# Nanobody variants against a DUF1330 protein

The target is a DUF1330 domain-containing protein from Hyphomicrobiales.

Target sequence: MTKYLIEILLPAPDSDAHSRFDAVRSELTDKFGGATLYINAPAEGLWSEGGAIEKDRIIVVEVMADDLDREWWTSYRKALEIRFEQNEIVVRSTAIDRL

Starting nanobody, numbered sequentially rather than by an antibody scheme: EVQLLESGGGLVQPGGSLRLSCAASGFSIRLYIMSWVRQAPGKGPEWVSGINGILGSTYYADSVQGRFTISRDNSKNTLYLQMNSLRAEDTAVYYCARHRFLDPEKIGDLSAIDSRGQGTLVTVSS

The predicted pose of the binder on its target:
């Protein structure tokens, strides 16, 4: 059965980010029945000659959904950009087979 | 199935107050923009107030700012409109509405509404 895996890449800000991530988990659990957060996923740094690795923490939120409501997801991404004070938050989807 | 059921309308004197309720089913109001829209006799629909379910921000038309308060109880999946200092021009059928988008820039856009209830009549008369 074809499903969609949706991934949301959120910045891992300072120590008081906890409640914002709990809200995301709660909202997505309410809409989709569950969400998984991966903490401490390393950010991929951009290398240049003589450059150093920039270490950014990215929190990845995963949701599995039966269909892909593009309008809802586009609007939710914009709401998250406001909540997390970001110019851009990445939301991406992959079609998968769930066994 | 999305359903919206308004209640709390009635006859009230100018300067009076009413509280409207909207019971929602088939979806969670916390996940959407919800609005109150009114239609006075012989006029087109007018957006009155809205709340962004995700962001929690509230918005009001200039005609009701300071007199009306939108609120919600997510545990009861219910939207409210507290109407104070009512005037004759507030006489209308009031509809509870769900928006297709979460975009706060479109909160006053009536074309964004994908569901509404049957309405509740508010009559303000001396």
């Amino acid at each position: 059965m074809t499903k969609y895996l949706i991934e949301i890449l959120l910045p891992a800000p300072d120590s008081d980010a906890h409640s914002r991530f709990d809200a995301v988990r709660s909202e997505l659990t309410d809409k989709f029945g569950g969400a998984t957060l991966y903490i401490n996923a390393p950010a991929e740094g951009l290398w240049s000659e003589g450059g150093a690795i920039e270490k950014d923490r990215i929190i990845v939120v995963e949701v599995m959904a039966d269909d892909l409501d593009r309008e809802w997801w586009t609007s939710y991404r914009k709401a998250l950009e406001i909540r997390f004070e970001q110019n851009e938050i990445v939301v991406r989807s992959t079609a998968i087979d769930r066994l | 199935e999305v359903q919206l059921l308004e209640s709390g309308g009635g006859l009230v004197q100018p300067g009076g107050s009413l509280r409207l309720s909207c019971a929602a089913s088939g979806f969670s109001i916390r996940l959407y923009i919800m609005s109150w829209v009114r239609q006075a006799p012989g006029k087109g629909p007018e957006w009155v107030s809205g709340i962004n379910g995700i962001l929690g921000s509230t918005y009001y038309a200039d005609s009701v700012q300071g007199r009306f308060t939108i609120s919600r109880d997510n545990s009861k999946n219910t939207l409210y409109l507290q109407m104070n200092s009512l005037r004759a021009e507030d006489t209308a059928v009031y509809y509870c509405a769900r928006h297709r988008f979460l975009d706060p820039e479109k909160i006053g856009d009536l074309s964004a509404i994908d569901s509404r209830g049957q309405g509740t009549l508010v009559t303000v008369s001396s």

All structures and binding changes here are computed predictions, unconfirmed by measurement.

## 1. L31R and R100K

Is binding lost with L31R and R100K?

Result: Yes, predicted binding declines sharply, and the starting design remains the parent. Its Leu31, in CDR1, rests against target Glu27, Asp30 and Lys31 and makes a backbone hydrogen bond to Trp72. Its Arg100, in CDR3, forms a salt bridge with target Glu71. Charging the leucine site or shortening the bridging side chain could be responsible, but the variant cannot be placed reliably.

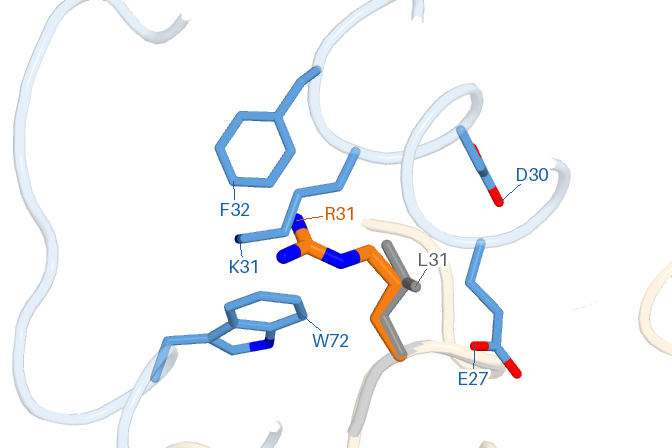
L31R laid onto the parent's pose near target Glu27, Asp30, Lys31 and Trp72, with the old side chain gray, the new one orange and target residues blue. In every panel, a dashed line is a polar contact in that particular model; some don't hold up in repeat predictions, and the text doesn't count them.

## 2. S28R

What's the binding verdict on S28R?

Result: Unfavorable, with weaker binding predicted, so the parent stays. Ser28 in CDR1 hydrogen-bonds to target Asp30. Arginine might seem a natural partner for that acid, but no dependable pose emerges, and it may simply be too long.

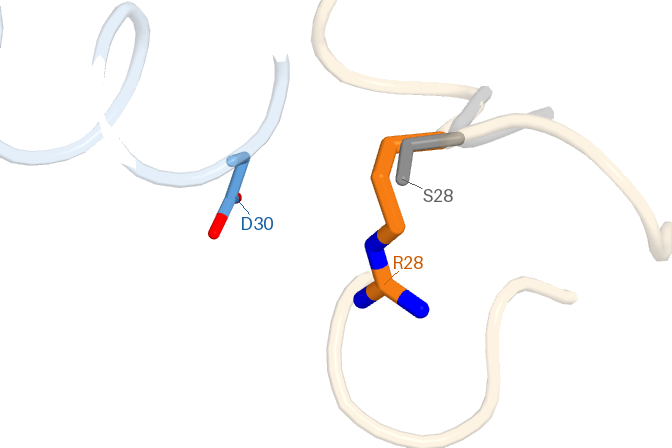
S28R beside target Asp30.

## 3. R30H and I54K

Does binding survive R30H and I54K intact?

Result: No, it is predicted to weaken greatly, and neither mutation is kept. The parent's Arg30, in CDR1, forms a salt bridge with target Asp30, hydrogen-bonds to Ser26 and lies along Ser26 and Glu27. Its Ile54, in CDR2, nestles against target Glu27, Tyr76 and Ala79, with a backbone hydrogen bond to Arg83. The new contacts are uncertain, but histidine probably sacrifices charge and reach, while lysine brings charge to a largely nonpolar patch.

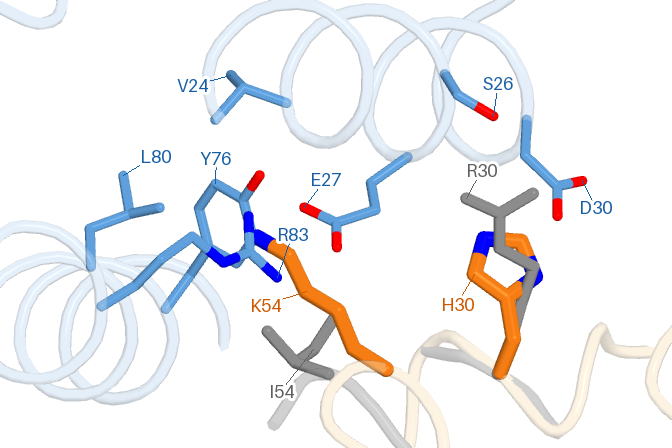
R30H and I54K overlaid on the parent's pose, with target Ser26, Glu27, Asp30, Tyr76 and Arg83.

## 4. L55I, R100K and L102I

Might the variant with L55I, R100K and L102I be expected to bind more poorly?

Result: Yes, much poorer binding is expected, and the parent stands. Its Leu55, in CDR2, contacts target Ala79 and Ile82. Its Leu102, in CDR3, lies against target Ser75 and Tyr76, with a backbone hydrogen bond to Ser75. Every mutation preserves chemical class, suggesting that shape matters, though no single one can be blamed.

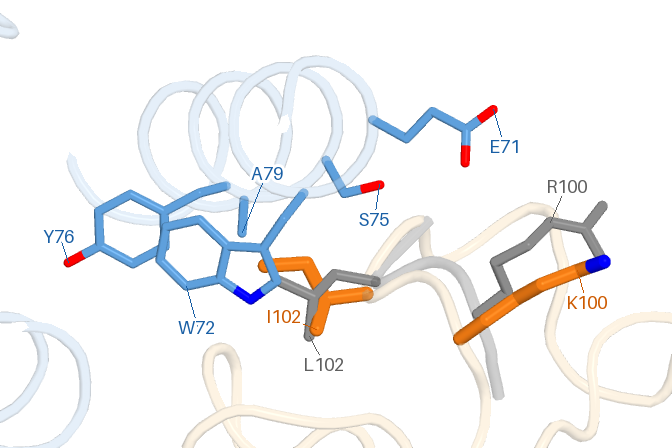
L102I and R100K with target Glu71, Trp72, Ser75, Tyr76 and Ala79.

## 5. F101R

Verdict on F101R?

Result: Strongly detrimental to predicted binding, so it is dropped. Phe101 in CDR3 leans on target Glu71. Arginine could in principle pair with that glutamate, yet the variant finds no convincing placement. A long, charged side chain may fit poorly next to the binder's own Arg100.

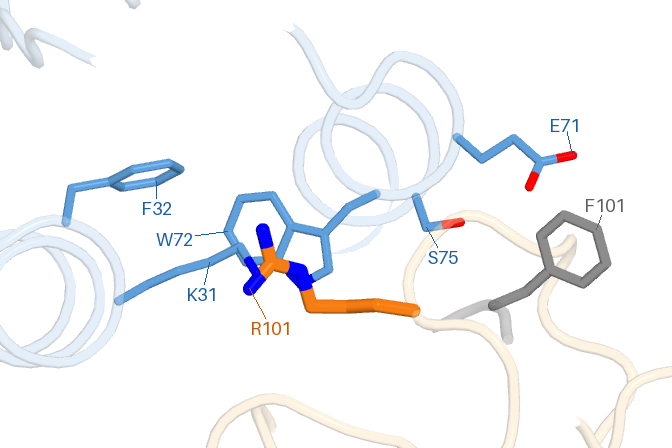
F101R superimposed on the parent's pose, near target Lys31, Glu71, Trp72 and Ser75.

## 6. L31Y and L102Y

Are L31Y and L102Y harmful or helpful to the complex?

Result: Very harmful in the prediction, and both leucines stay. Binder Leu31 fits against the target helix bearing Glu27 and Lys31, and binder Leu102 against the one bearing Ser75 and Tyr76. Larger, more polar tyrosines might crowd either site, although their contacts are unresolved.

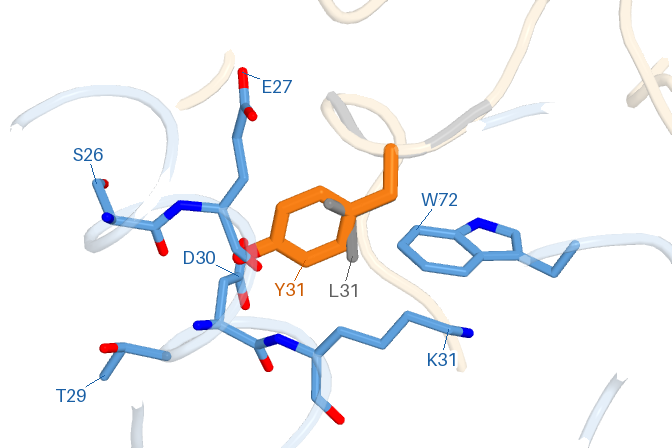
L31Y laid onto the parent's pose among target Glu27, Asp30, Lys31 and Trp72.

## 7. R30S

Is binding lost with R30S?

Result: Yes, computed binding declines steeply, and the parent keeps Arg30. Serine is short and neutral, so it cannot reproduce the salt bridge to target Asp30 and probably gives up contact with Ser26 and Glu27. Although no trustworthy pose confirms that explanation, this lone mutation points to the arginine as an anchor.

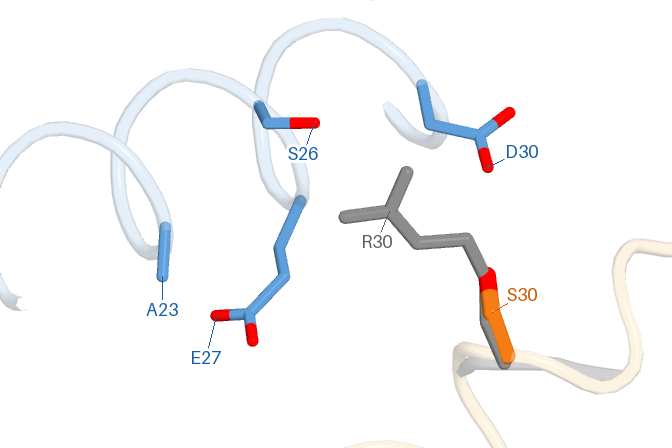
R30S overlaid on the parent's pose, facing target Ser26, Glu27 and Asp30.

## 8. R100N

What's the binding verdict on R100N?

Result: Unfavorable, as modelled binding is weaker, and the parent is unchanged. Neutral asparagine cannot replace binder Arg100 in its salt bridge with target Glu71. Lost charge attraction is a plausible cause, though where the asparagine settles is unclear.

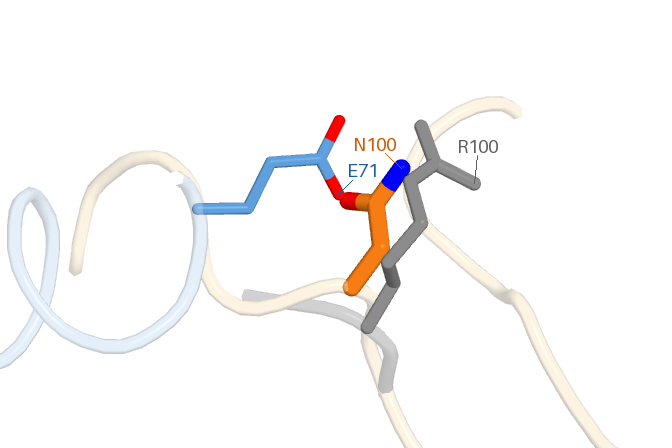
R100N beside target Glu71.

## 9. I54F

Does binding survive I54F intact?

Result: No, predicted binding weakens severely, so the binder retains Ile54. Phenylalanine is also hydrophobic, but yields no reliable pose. The likely difficulty is fitting a rigid ring into the space among target Glu27, Tyr76 and Ala79.

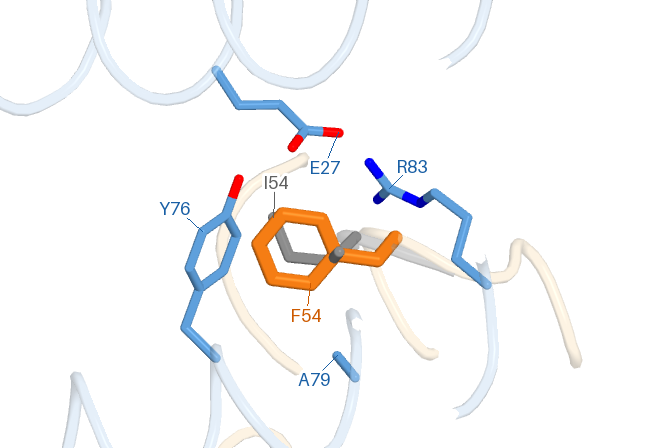
I54F among target Glu27, Tyr76, Ala79 and Arg83.

## 10. N52H

Might the N52H variant be expected to bind the target more poorly?

Result: No; it is predicted to bind better and becomes the parent. Asn52 in CDR2 has no consistent target contact, and histidine only grazes target Ala79. Meanwhile, binder Leu31 loses its backbone hydrogen bond to target Trp72, and binder Arg100 its salt bridge to target Glu71. These contacts do not explain the gain.

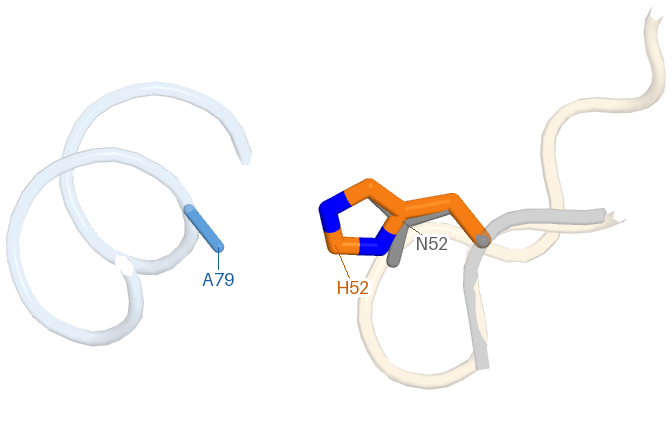
N52H beside target Ala79.

## 11. S28R, L31E and L102T

Verdict on S28R, L31E and L102T?

Result: Highly detrimental in the model, so the N52H parent stays. Its Ser28 now only brushes target Asp30, but S28R was already unfavorable alone. Glutamate replacing binder Leu31 may be repelled by target Glu27 and Asp30. Threonine offers less nonpolar surface than binder Leu102, which now covers target Trp72 as well as Ser75 and Tyr76. Any of these could contribute.

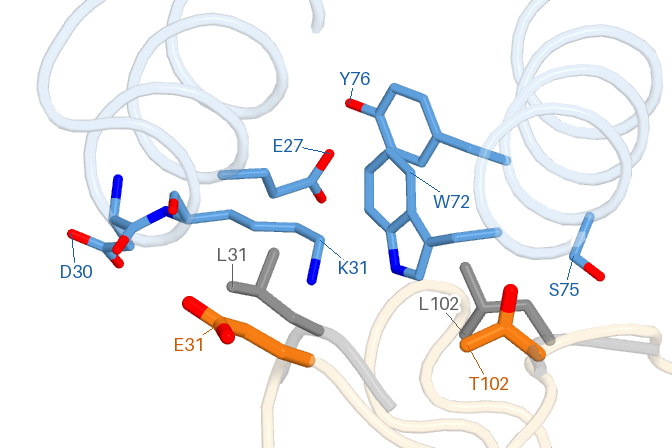
L102T and L31E with target Glu27, Asp30, Lys31, Trp72, Ser75 and Tyr76.

## 12. R30N and L102N

Are R30N and L102N harmful or helpful to the complex?

Result: Severely harmful to predicted binding, and both are discarded. Asparagine lacks the charge that binder Arg30 offers target Asp30, and the hydrophobic surface that binder Leu102 offers target Trp72 and Tyr76. Both losses may matter, but the variant's geometry is undetermined.

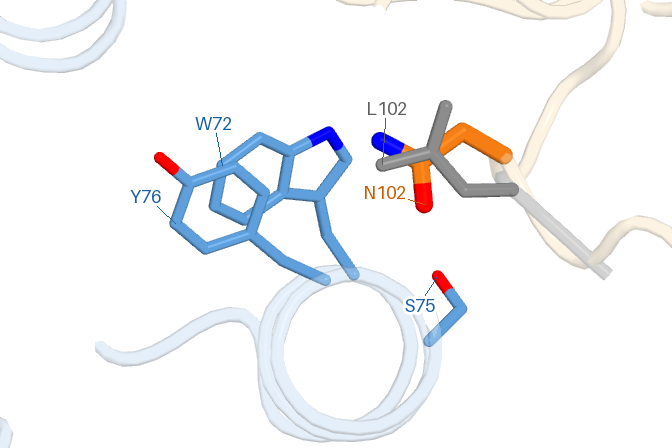
L102N superimposed on the parent's pose, against target Trp72, Ser75 and Tyr76.

## 13. L102H

Is binding lost with L102H?

Result: Yes, a large decline is predicted, and the parent keeps Leu102. Here the position is tested alone. Histidine's contacts cannot be assigned, but a flat, polar ring presumably suits target Trp72 and Tyr76 less well than leucine's branched hydrocarbon.

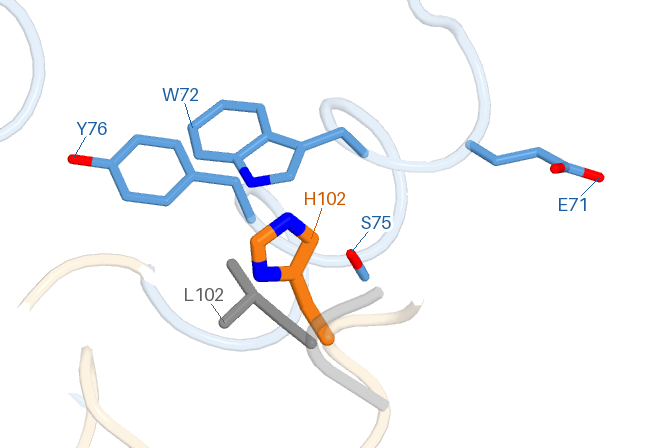
L102H laid onto the parent's pose near target Glu71, Trp72, Ser75 and Tyr76.

## 14. L55V, F101Y and L102N

What's the binding verdict on L55V, F101Y and L102N?

Result: Unfavorable, with far weaker binding expected, so none carries forward. Valine shortens the binder's reach toward target Ala79 and Ile82, tyrosine adds a hydroxyl near Glu71, and asparagine brings polarity to Trp72 and Tyr76. Losing binder Leu102 might suffice, but the effects cannot be separated.

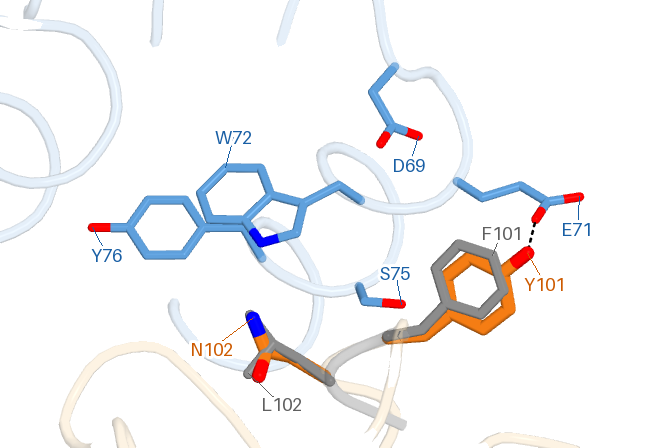
L102N and F101Y with target Glu71, Trp72, Ser75 and Tyr76.

## 15. I54V and F101V

Does binding survive I54V and F101V intact?

Result: Yes, and it is predicted to improve, so both join N52H in the parent. Binder Val54 gives up target Glu27 but keeps Tyr76, Ala79 and the backbone hydrogen bond to Arg83. Binder Val101 still meets target Glu71. The backbone bond from binder Leu31 to target Trp72 returns, as does the salt bridge from binder Arg100 to target Glu71. Reduced bulk may let the loops settle better, though neither mutation can claim the credit alone.

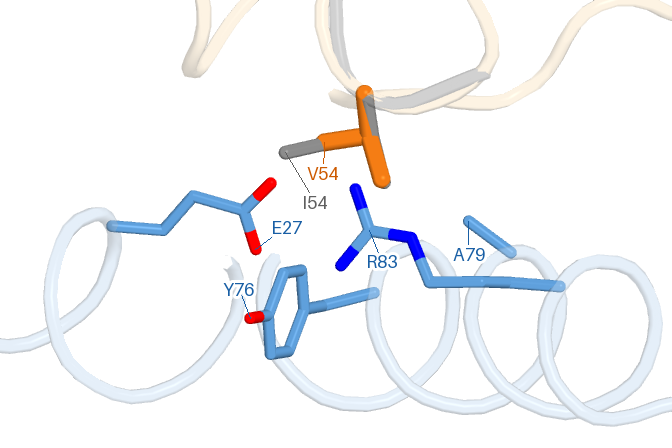
I54V among target Glu27, Tyr76, Ala79 and Arg83.

## 16. V54I, T58I and V101N

Might the variant with V54I, T58I and V101N be expected to bind more poorly?

Result: No; better binding is expected, and it becomes the parent. The binder's restored Ile54 reaches target Glu27 again. Its Asn101 hydrogen-bonds to target Glu71 and sits against both Glu71 and Ser75, a polar site that plausibly suits a small amide. Binder Tyr32 gains contact with target Trp72, while position 58 in CDR2 has no persistent target contact before or after. The gain belongs to the mutations as a set.

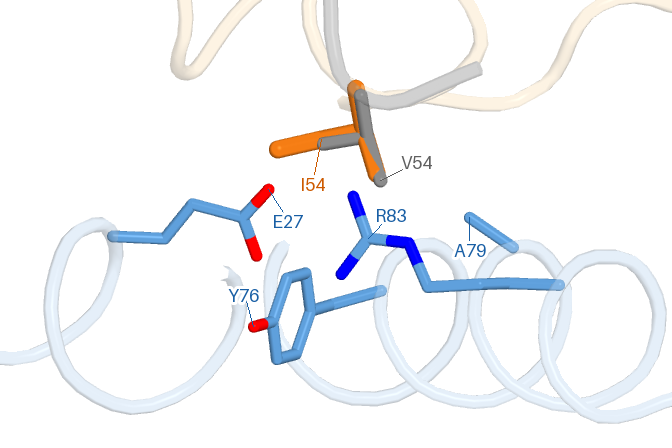
V54I with target Glu27, Tyr76, Ala79 and Arg83.

## 17. Y32Q and I54H

Verdict on Y32Q and I54H?

Result: Strongly detrimental to computed binding, and neither is adopted. Tyr32 in CDR1 hydrogen-bonds to target Lys31 and rests on Trp72, packing that glutamine may not match without a ring. Histidine in place of binder Ile54 may be too polar or awkwardly shaped for target Tyr76 and Ala79. Without a credible pose, both explanations remain tentative.

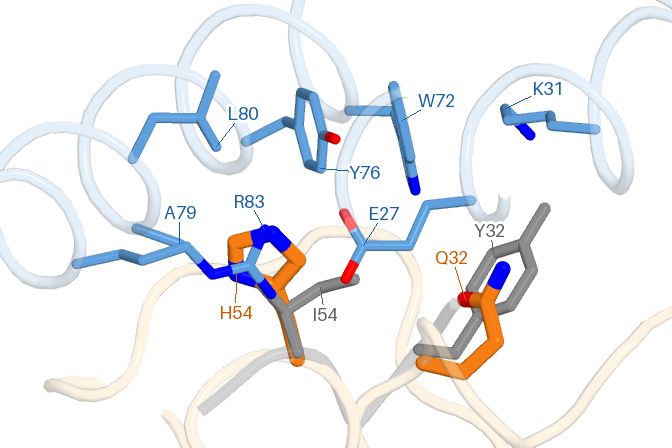
I54H and Y32Q overlaid on the parent's pose, with target Glu27, Lys31, Trp72, Tyr76 and Ala79.

## What the target wants from a binder

Variant 16 is the best overall. It differs from the start by N52H, T58I and F101N and is predicted to bind far better, with moderate confidence in the modelled interface.

Final sequence: EVQLLESGGGLVQPGGSLRLSCAASGFSIRLYIMSWVRQAPGKGPEWVSGIHGILGSIYYADSVQGRFTISRDNSKNTLYLQMNSLRAEDTAVYYCARHRNLDPEKIGDLSAIDSRGQGTLVTVSS

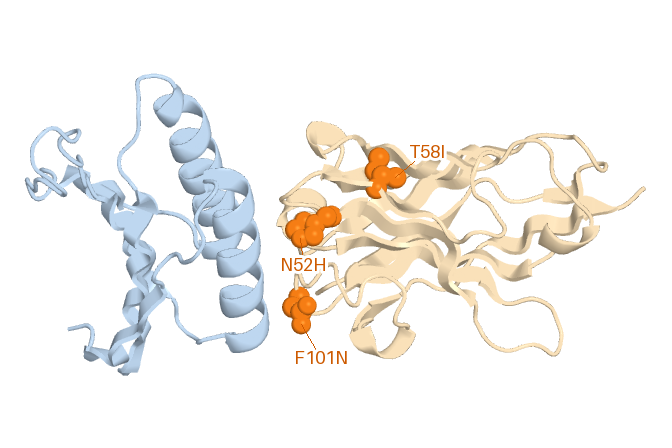
The final complex, with the target pale blue, the binder pale orange and side chains that differ from the start as orange spheres.

The predictions favor a binder that spans the target's helical surfaces at Ser26 to Lys31 and Glu71 to Arg83. In CDR1, they favor long, positive Arg30 against target Asp30, with Leu31 and Tyr32 engaging target Lys31 and Trp72. In CDR2, they favor compact isoleucine or valine at 54 against target Tyr76 and Ala79, alongside Leu55. Binder His52 helps for reasons that remain unclear. In CDR3, they favor Leu102 over target Trp72, Ser75 and Tyr76, and apparently a small, neutral residue at 101, with asparagine able to hydrogen-bond to target Glu71.

Single mutations argue against arginine at binder positions 28 and 101, removing the arginine at 30 or 100, a bulky ring at 54 and a polar ring at 102. The case for keeping binder Leu31, Tyr32 and Leu55 is less direct, because they change only in combination with other positions.